The target is the Halobacterial output domain-containing protein from Mycobacteriaceae.

Target sequence, possibly a single domain of the protein: MTNTTNTLEIYSINDAEDSDPDPIYEGDDDGMIRAFGDVSLDFLFHDDDMGTNVYNVVRADGVVIAVAYRD

Starting nanobody, numbered sequentially along the chain: EVQLVESGGGLVQPGGSLRLSCAASGFDFSLYLMGWFRQAPGQEREFVALILNILDRTDYSDSARGRFTISRDNAKNTVYLQMNSLKPEDTGVYFCAARSQSRTGPVEDMDYWGQGTQVTVSS

In silico complex, binder last:
Amino acid sequence: MTNTTNTLEIYSINDAEDSDPDPIYEGDDDGMIRAFGDVSLDFLFHDDDMGTNVYNVVRADGVVIAVAYRD
Amino acid sequence: EVQLVESGGGLVQPGGSLRLSCAASGFDFSLYLMGWFRQAPGQEREFVALILNILDRTDYSDSARGRFTISRDNAKNTVYLQMNSLKPEDTGVYFCAARSQSRTGPVEDMDYWGQGTQVTVSS
């Protein structure tokens, strides 16, 4: 049985010292907007080893507040 | 005062291996993404590898992928580049670089740069 999700996992940029951090959000894009307000995803790179796309979560004023992963 | 100090460069034969280290100080290492870049004489500095501060996700240039491995040790404030199957075209000065995770922009737009360490691949 394969449990594949195309959901965002979002992590605080301030919790990086935790070697196994918990996401501050998991869900779809609509839920991200509800949780964080007027933010967008800015693509950084694709990690071929993990098979995940990596994004910055950016407020409308241009400030990065989080990092998001989507397989 | 921010310092990035590279070490581990040297002369090696084609097919050989080197491990570069970059010791960082003067900033909160765990809040920075780290990268390695290189520059051959007469050429523009080029991206080699990047490692994110969250869950250690990585990106590589096409020339590095499959041969080089970037890693970080937050307890030691150190980033590494393991270089295998070295080729003469890998010759150049290798720079450690750091960027605050709170900034966006092209991968080359780093906040801090080291002085570099020479890697020479020659028979």
């Amino acid at each position: 049985m394969t449990n594949t999700t195309n959901t965002l996992e979002i992590y605080s940029i301030n919790d990086a010292e935790d070697s196994d951090p918990d996401p501050i959000y998991e869900g779809d894009d609509d839920g991200m907007i509800r949780a964080f307000g007027d933010v967008s995803l800015d693509f950084l790179f694709h990690d071929d080893d993990m098979g995940t796309n990596v994004y910055n979560v950016v407020r409308a004023d241009g400030v990065v507040i989080a990092v998001a992963y989507r397989d | 005062e921010v310092q990035l100090v590279e070490s581990g460069g040297g002369l090696v034969q084609p097919g050989g291996s080197l491990r570069l280290s970059c010791a960082a100080s003067g900033f909160d290492f765990s809040l920075y993404l780290m990268g390695w870049f290189r520059q051959a004489p007469g050429q523009e500095r080029e991206f080699v590898a990047l490692i994110l501060n969250i869950l250690d996700r990585t990106d590589y240039s096409d020339s590095a992928r499959g041969r080089f491995t970037i890693s970080r040790d937050n307890a030691k404030n150190t980033v590494y580049l393991q270089m295998n199957s070295l080729k003469p075209e890998d010759t150049g000065v290798y720079f450690c670089a750091a960027r605050s995770q709170s900034r966006t922009g092209p991968v080359e737009d780093m906040d801090y740069w080291g002085q570099g360490t020479q890697v020479t691949v020659s028979s």

All structures and binding changes described here are computed predictions, not measurements.

The binder's L31, in CDR1, rests against target N14. Does L to Y at position 31 compromise recognition of the target?

Prediction: No, modelled recognition improves, and this mutant becomes the running best. Y31 lies against target A16 and E17 instead, while binder Q101 loses touch with target V67. The larger ring probably covers this target loop better than leucine does.

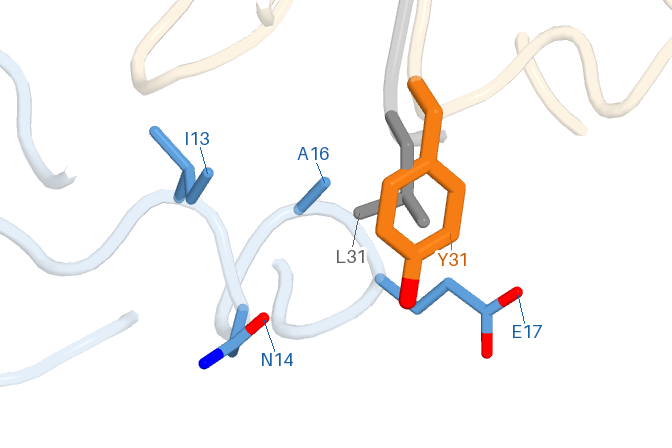
L to Y at position 31 near target N14, A16 and E17, with the old side chain gray, the new one orange and target residues blue. In every panel, a dashed line is a polar contact in that particular model; some don't hold up in repeat predictions, and the text doesn't count them.

In CDR2, I54 touches target Y11 and A16 and forms a backbone hydrogen bond to target Y69. Should I to S at position 54 be expected to gain binding?

Prediction: No, it is expected to lose a great deal of binding. The mutant cannot be placed reliably on the target, so its contacts are unknown. Serine is presumably too small and polar to stand in for isoleucine beside an aromatic ring. I54 stays.

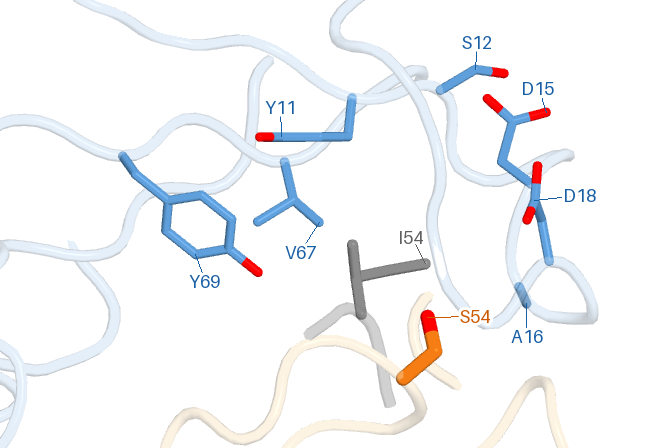
I to S at position 54, laid onto the earlier design's pose near target Y11, A16 and Y69.

The binder's R57 lies against target F45, D47, M50, V54 and Y69. Does R to T at position 57 make a weaker or stronger predicted partner?

Prediction: Stronger, it appears, and T57 joins the running best. Threonine keeps all those neighbours and adds a hydrogen bond to target Y69. Binder L52 shifts from target Y69 to F45 and V67, and binder Y31 picks up target N14. A compact side chain with a hydroxyl seems to suit this largely hydrophobic patch.

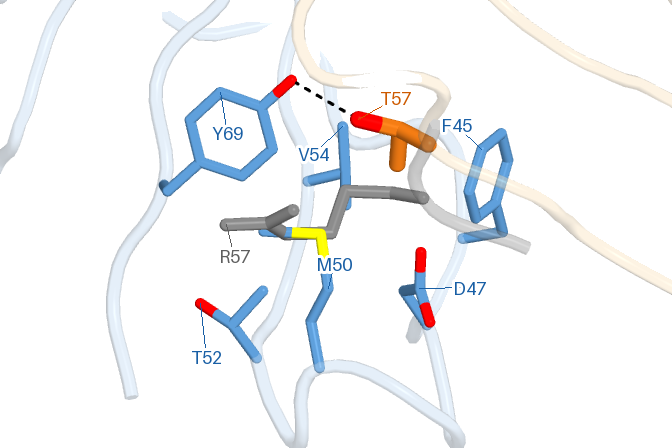
R to T at position 57 among target F45, D47, M50, V54 and Y69.

T57 now occupies that patch, while R103 in CDR3 only grazes target V64. Do T to R at position 57 and R to M at position 103 together undermine what the running best does well?

Prediction: Yes, they severely undermine modelled binding, and neither is kept. M103 makes a backbone hydrogen bond to target N56, but R57 lacks the bond to target Y69, and binder S102 loses its backbone pairing with target V64. Undoing the threonine probably explains part of the loss, though the methionine's share is uncertain.

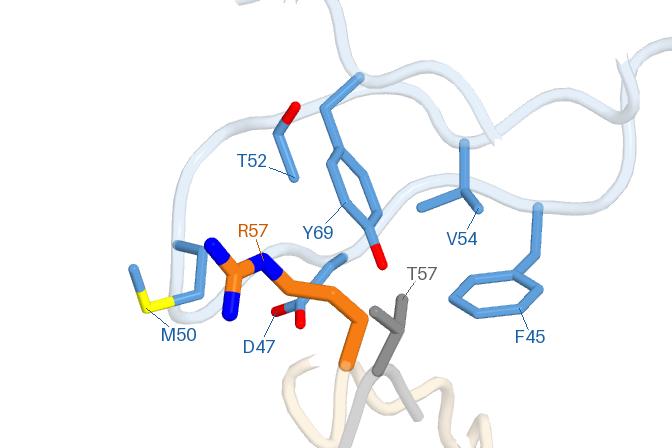
T to R at position 57 beside target F45, D47, M50 and Y69.

The binder's N53 touches target A16 and hydrogen-bonds to its backbone. True or false: N to D at position 53 would boost predicted affinity?

Prediction: False; computed affinity falls steeply, and N53 stays. D53 still touches target A16 but loses the hydrogen bond, and binder T57 parts from target V54. Aspartate cannot donate a hydrogen bond as asparagine does, and its negative charge may be unwelcome beside this acidic target loop.

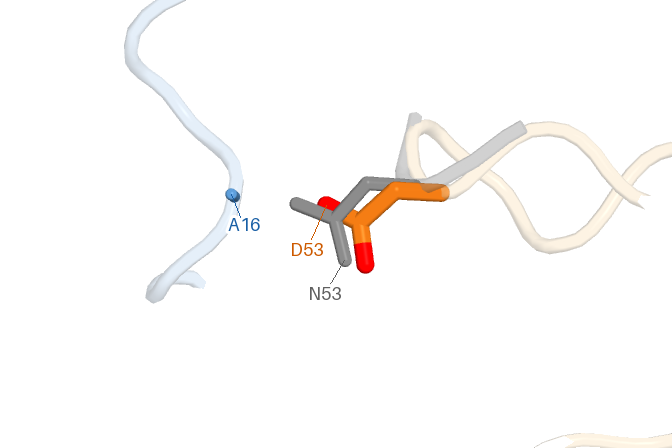
N to D at position 53 next to target A16.

The binder's I54 now sits among target Y11, I13, V67 and Y69, and its T57 hydrogen-bonds to that same Y69. What would you expect I to V at position 54, with T to R at position 57, to do to binding?

Prediction: Probably weaken it greatly, so both are set aside. V54 keeps its backbone bond but no longer presses against target I13 or Y69, and R57 gives up threonine's hydrogen bond. Both replacements loosen contact with target Y69, so their costs may add up.

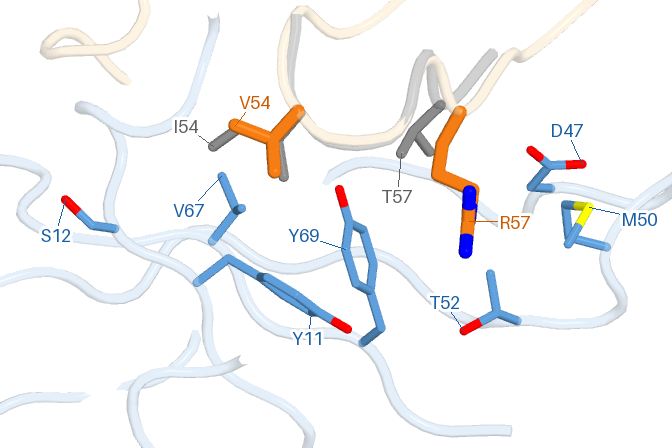
I to V at position 54 and T to R at position 57 near target Y11, D47, V67 and Y69.

The binder's T58 makes a backbone hydrogen bond to target D47, and T104 in CDR3 hydrogen-bonds to target D42. Do T to S at position 58 and T to D at position 104 compromise recognition?

Prediction: No, modelled recognition improves, and both enter the running best. S58 preserves the backbone bond. D104 settles against target D42 and V64 and hydrogen-bonds to target N56. These contacts may outweigh the repulsion between the two aspartates, but neither replacement can be credited alone.

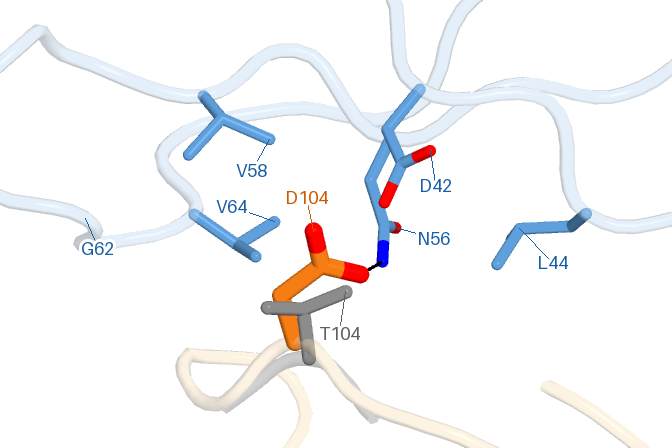
T to D at position 104 near target D42, N56 and V64.

Q101 in CDR3 leans on target I13. Should Q to Y at position 101 be considered a likely gain-of-binding mutant?

Prediction: No, predicted binding drops sharply, and Q101 stays. Y101 reaches both I13 and A16 on the target. Binder I54 and D104 also gain neighbours, although binder T57 loses target V54. These contacts do not explain so large a loss; perhaps the ring is too bulky for the site.

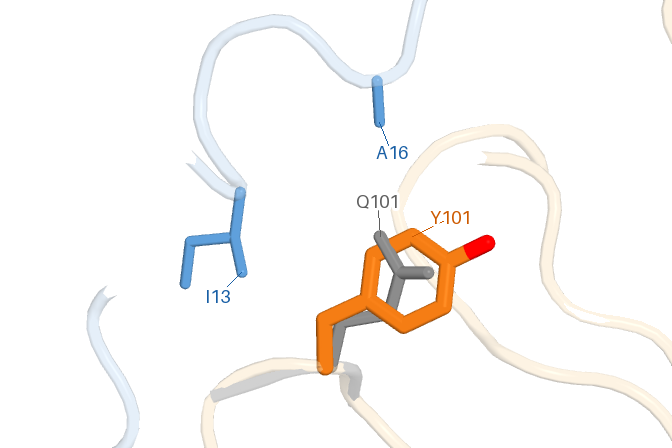
Q to Y at position 101 beside target I13 and A16.

The binder's S58 holds target D47 through a backbone hydrogen bond. Is the mutant with S to D at position 58 a weaker or stronger predicted partner?

Prediction: Weaker, it appears, and it is dropped. The backbone bond survives, but D58 brings a negative charge close to target D47 and D49. Repulsion is a likely contributor, and unlike binder D104, this aspartate finds no new hydrogen-bond partner in return.

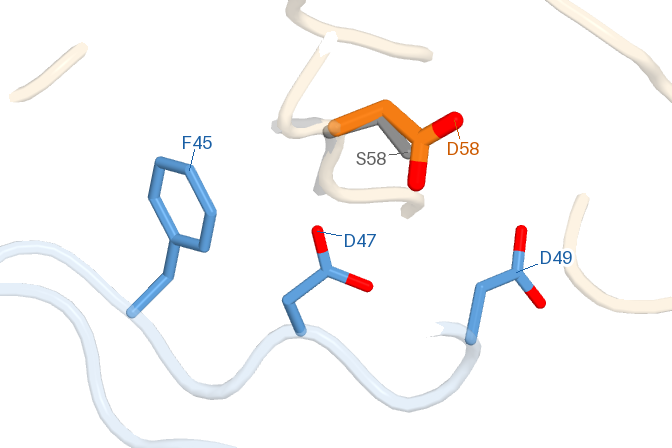
S to D at position 58 near target D47 and D49.

While binder S58 bonds to target D47, binder D104 touches target D42 and V64 and bonds to target N56. Do S to R at position 58 and D to E at position 104 undermine the running best?

Prediction: No, modelled binding roughly keeps pace, though the running best is unchanged. R58 retains the backbone bond. E104 remains against target D42 but loses target V64 and N56. A positive charge near the target's aspartates might offset those losses, or both replacements might matter little.

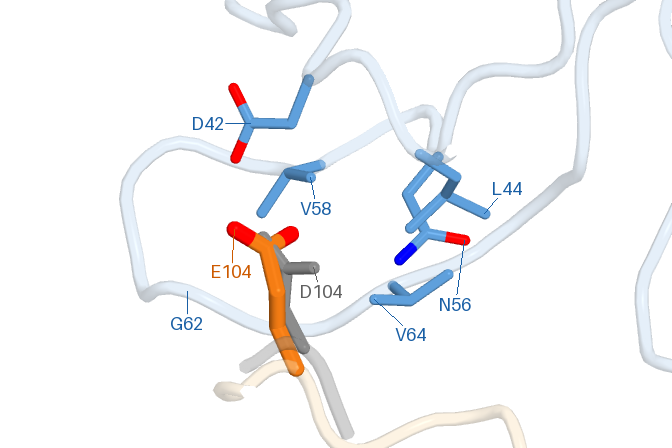
D to E at position 104 near target D42, N56 and V64.

The binder's S58 and S102 use backbone hydrogen bonds to hold target D47 and V64, respectively. True or false: S to T at position 58 with S to R at position 102 would raise predicted affinity?

Prediction: False; computed affinity goes down, and both serines stay. The backbone bonds persist and R102 reaches target I13, but binder L52 loses target V67 and binder T57 loses target V54. A small shift of CDR2 could be responsible, though which replacement causes it is unclear.

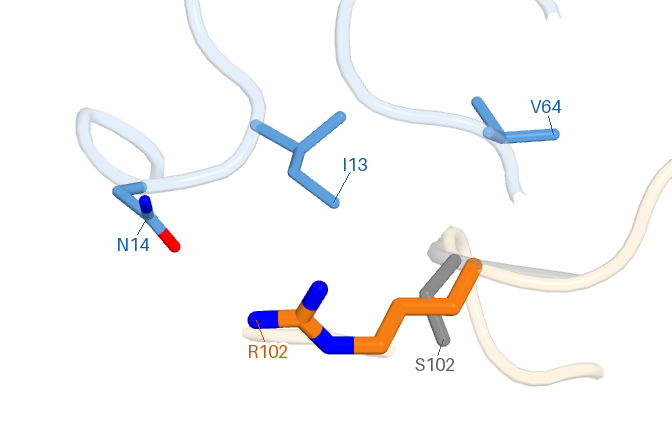
S to R at position 102 beside target I13, N14 and V64.

L52 in CDR2 nestles against target F45 and V67. What, if anything, would you expect L to R at position 52 to do to the strength of binding?

Prediction: Probably weaken it drastically, and L52 stays. No dependable bound arrangement emerges for this mutant. A long, charged side chain would likely have to shed water against these hydrophobic residues without finding a polar partner.

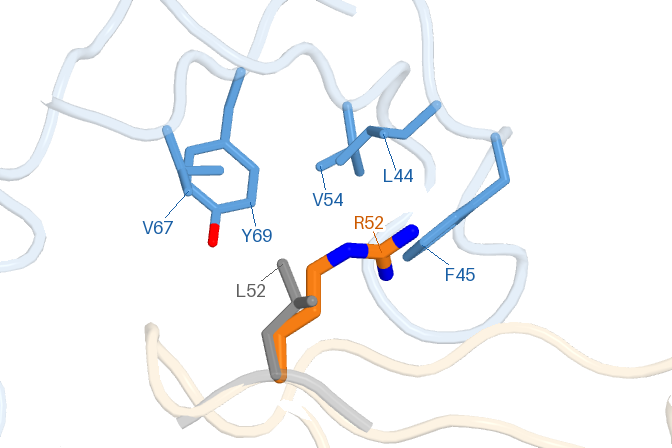
L to R at position 52, laid onto the earlier design's pose near target F45, V67 and Y69.

Consider again binder S58 and its backbone bond to target D47. Does S to N at position 58 compromise recognition?

Prediction: Yes, modelled recognition suffers, and serine is retained. N58 keeps the bond, but contacts shift elsewhere: binder L52, R65 and D104 gain neighbours, while binder T57 loses target V54 and binder Q101 loses target I13. Asparagine is neutral, so charge cannot explain every loss at this position, and the contacts offer no clear alternative.

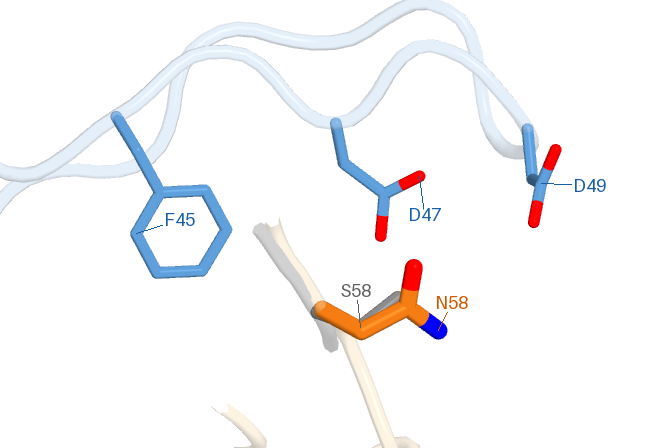
S to N at position 58 near target F45, D47 and D49.

The binder's T57 touches target F45, D47, M50 and V54 as well as its hydrogen-bond partner, target Y69. Should T to N at position 57 be expected to gain binding?

Prediction: No, it is expected to lose binding, so T57 stays. N57 hydrogen-bonds to both D47 and Y69 on the target but leaves M50. Binder L52 also loses packing against target V67, as does binder I54 against target Y69. A close hydrophobic fit seems to matter more here than an extra polar bond.

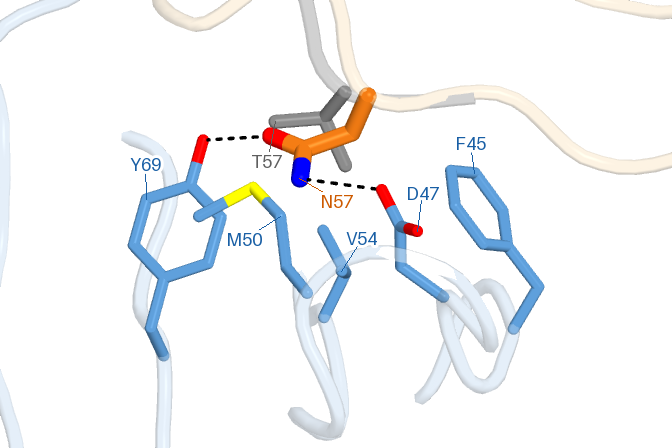
T to N at position 57 among target F45, D47, M50 and Y69.

The binder's Y31 covers target N14, A16 and E17, and its L52 meets target F45 and V67. Do Y to R at position 31 and L to I at position 52 make a weaker or stronger predicted partner?

Prediction: Weaker, it appears, and neither is carried forward. I52 keeps leucine's neighbours, whereas R31 trades the ring's broad contact for a hydrogen bond to target N14. Losing the ring is a plausible cause, but isoleucine's different branching may also count.

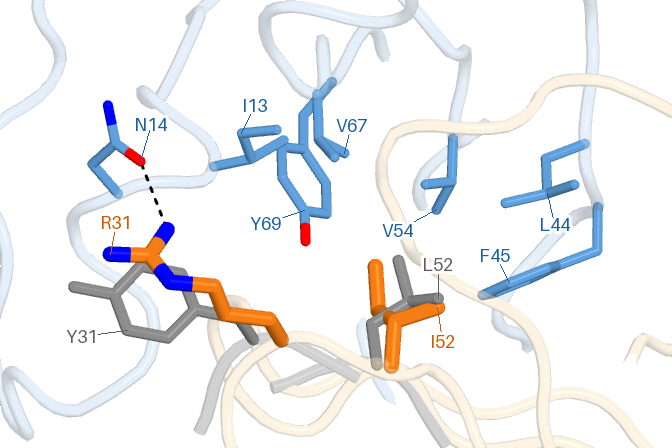
Y to R at position 31 and L to I at position 52 near target N14, F45 and V67.

The binder's S102 pairs backbone to backbone with target V64. Does S to D at position 102 undermine what the running best already does well?

Prediction: No, computed binding stays about level, and S102 is retained. D102 makes the same pairing, although binder I54 loses its packing against target Y69. A main-chain bond can survive a change of side chain, which may explain why this small replacement is tolerated.

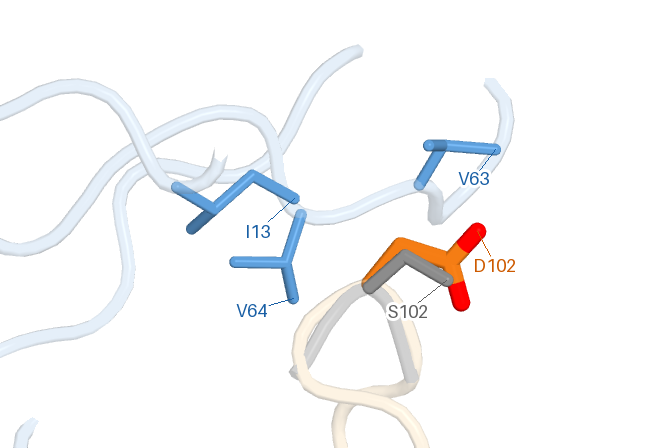
S to D at position 102 beside target I13, V63 and V64.

The binder's N53 hydrogen-bonds to the backbone of target A16, and its Q101 rests on target I13. True or false: N to S at position 53 with Q to L at position 101 would boost predicted affinity?

Prediction: True, computed affinity goes up, and both join the running best. S53 only brushes target A16, while L101 stays on target I13. Binder I54, D104 and V107 gain contact with target A16, V58 and L44, respectively. Leucine may be a better hydrophobic match, and serine may give CDR2 room to settle, but their effects cannot be separated. Since asparagine's bond is dispensable here, the earlier loss with D53 more likely reflects charge.

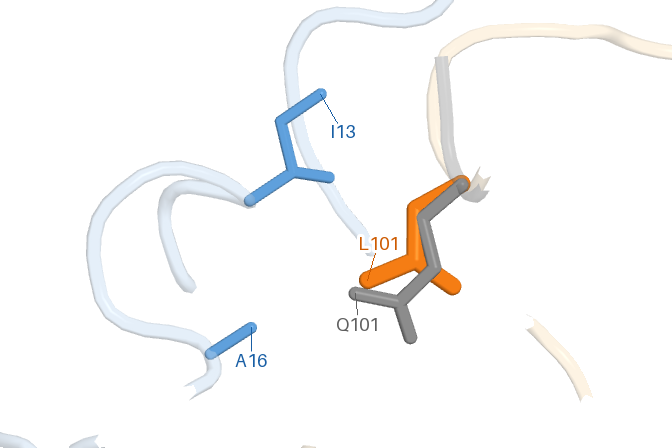
Q to L at position 101 beside target I13 and A16.

L50 in CDR2 lies against the ring of target F45. What would you expect L to D at position 50 to do to the strength of binding?

Prediction: Probably weaken it severely, and L50 stays. The mutant has no trustworthy placement on the target. Aspartate presumably removes a hydrophobic contact while putting a charge against a nonpolar ring.

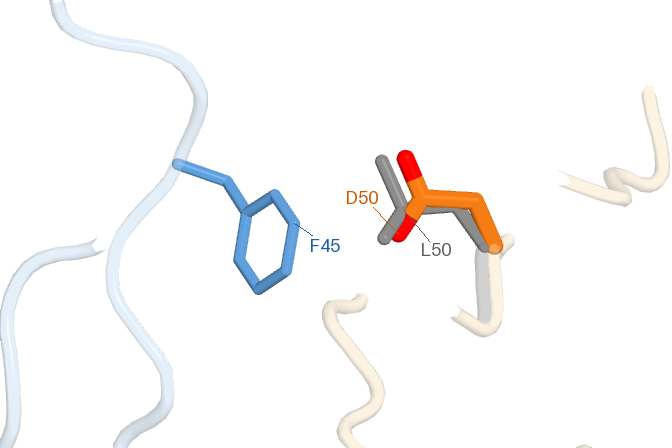
L to D at position 50, laid onto the earlier design's pose next to target F45.

The overall best design carries Y31, S53, T57, S58, L101 and D104, and is predicted to bind far better than the starting nanobody.

Its sequence is: EVQLVESGGGLVQPGGSLRLSCAASGFDFSYYLMGWFRQAPGQEREFVALILSILDTSDYSDSARGRFTISRDNAKNTVYLQMNSLKPEDTGVYFCAARSLSRDGPVEDMDYWGQGTQVTVSS

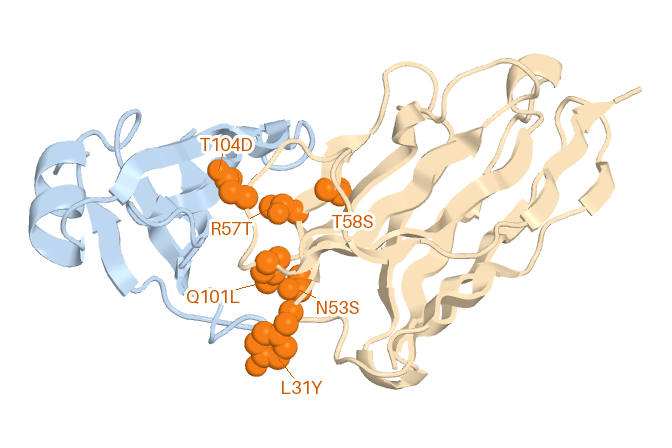
The whole final complex, with the target pale blue, the binder pale orange and side chains that differ from the start as orange spheres.

What, then, does this target want from a binder? The predictions favor a hydrophobic CDR2 laid across its strands, with binder L50 and L52 on target F45, and binder I54 and L55 on target Y11 and Y69. At binder position 57 they prefer threonine, which combines compact packing with a hydrogen bond to target Y69. In CDR1 they favor tyrosine at position 31, covering target N14, A16 and E17.

Around this core, binder S58 and S102 make backbone bonds to target D47 and V64, and framework R65 forms a salt bridge with target D48. The favored design also has a small residue at position 53, leucine at 101 against target I13, and aspartate at 104 beside target V58 and V64, although each of these arrives with a second replacement.

The predictions argue against charge at binder positions 50 and 52, a smaller side chain at 54, arginine or asparagine at 57, tyrosine at 101 and asparagine at 58. They accept aspartate at 102 and 104, but disfavor it at 53 and 58, beside the target's acidic loops.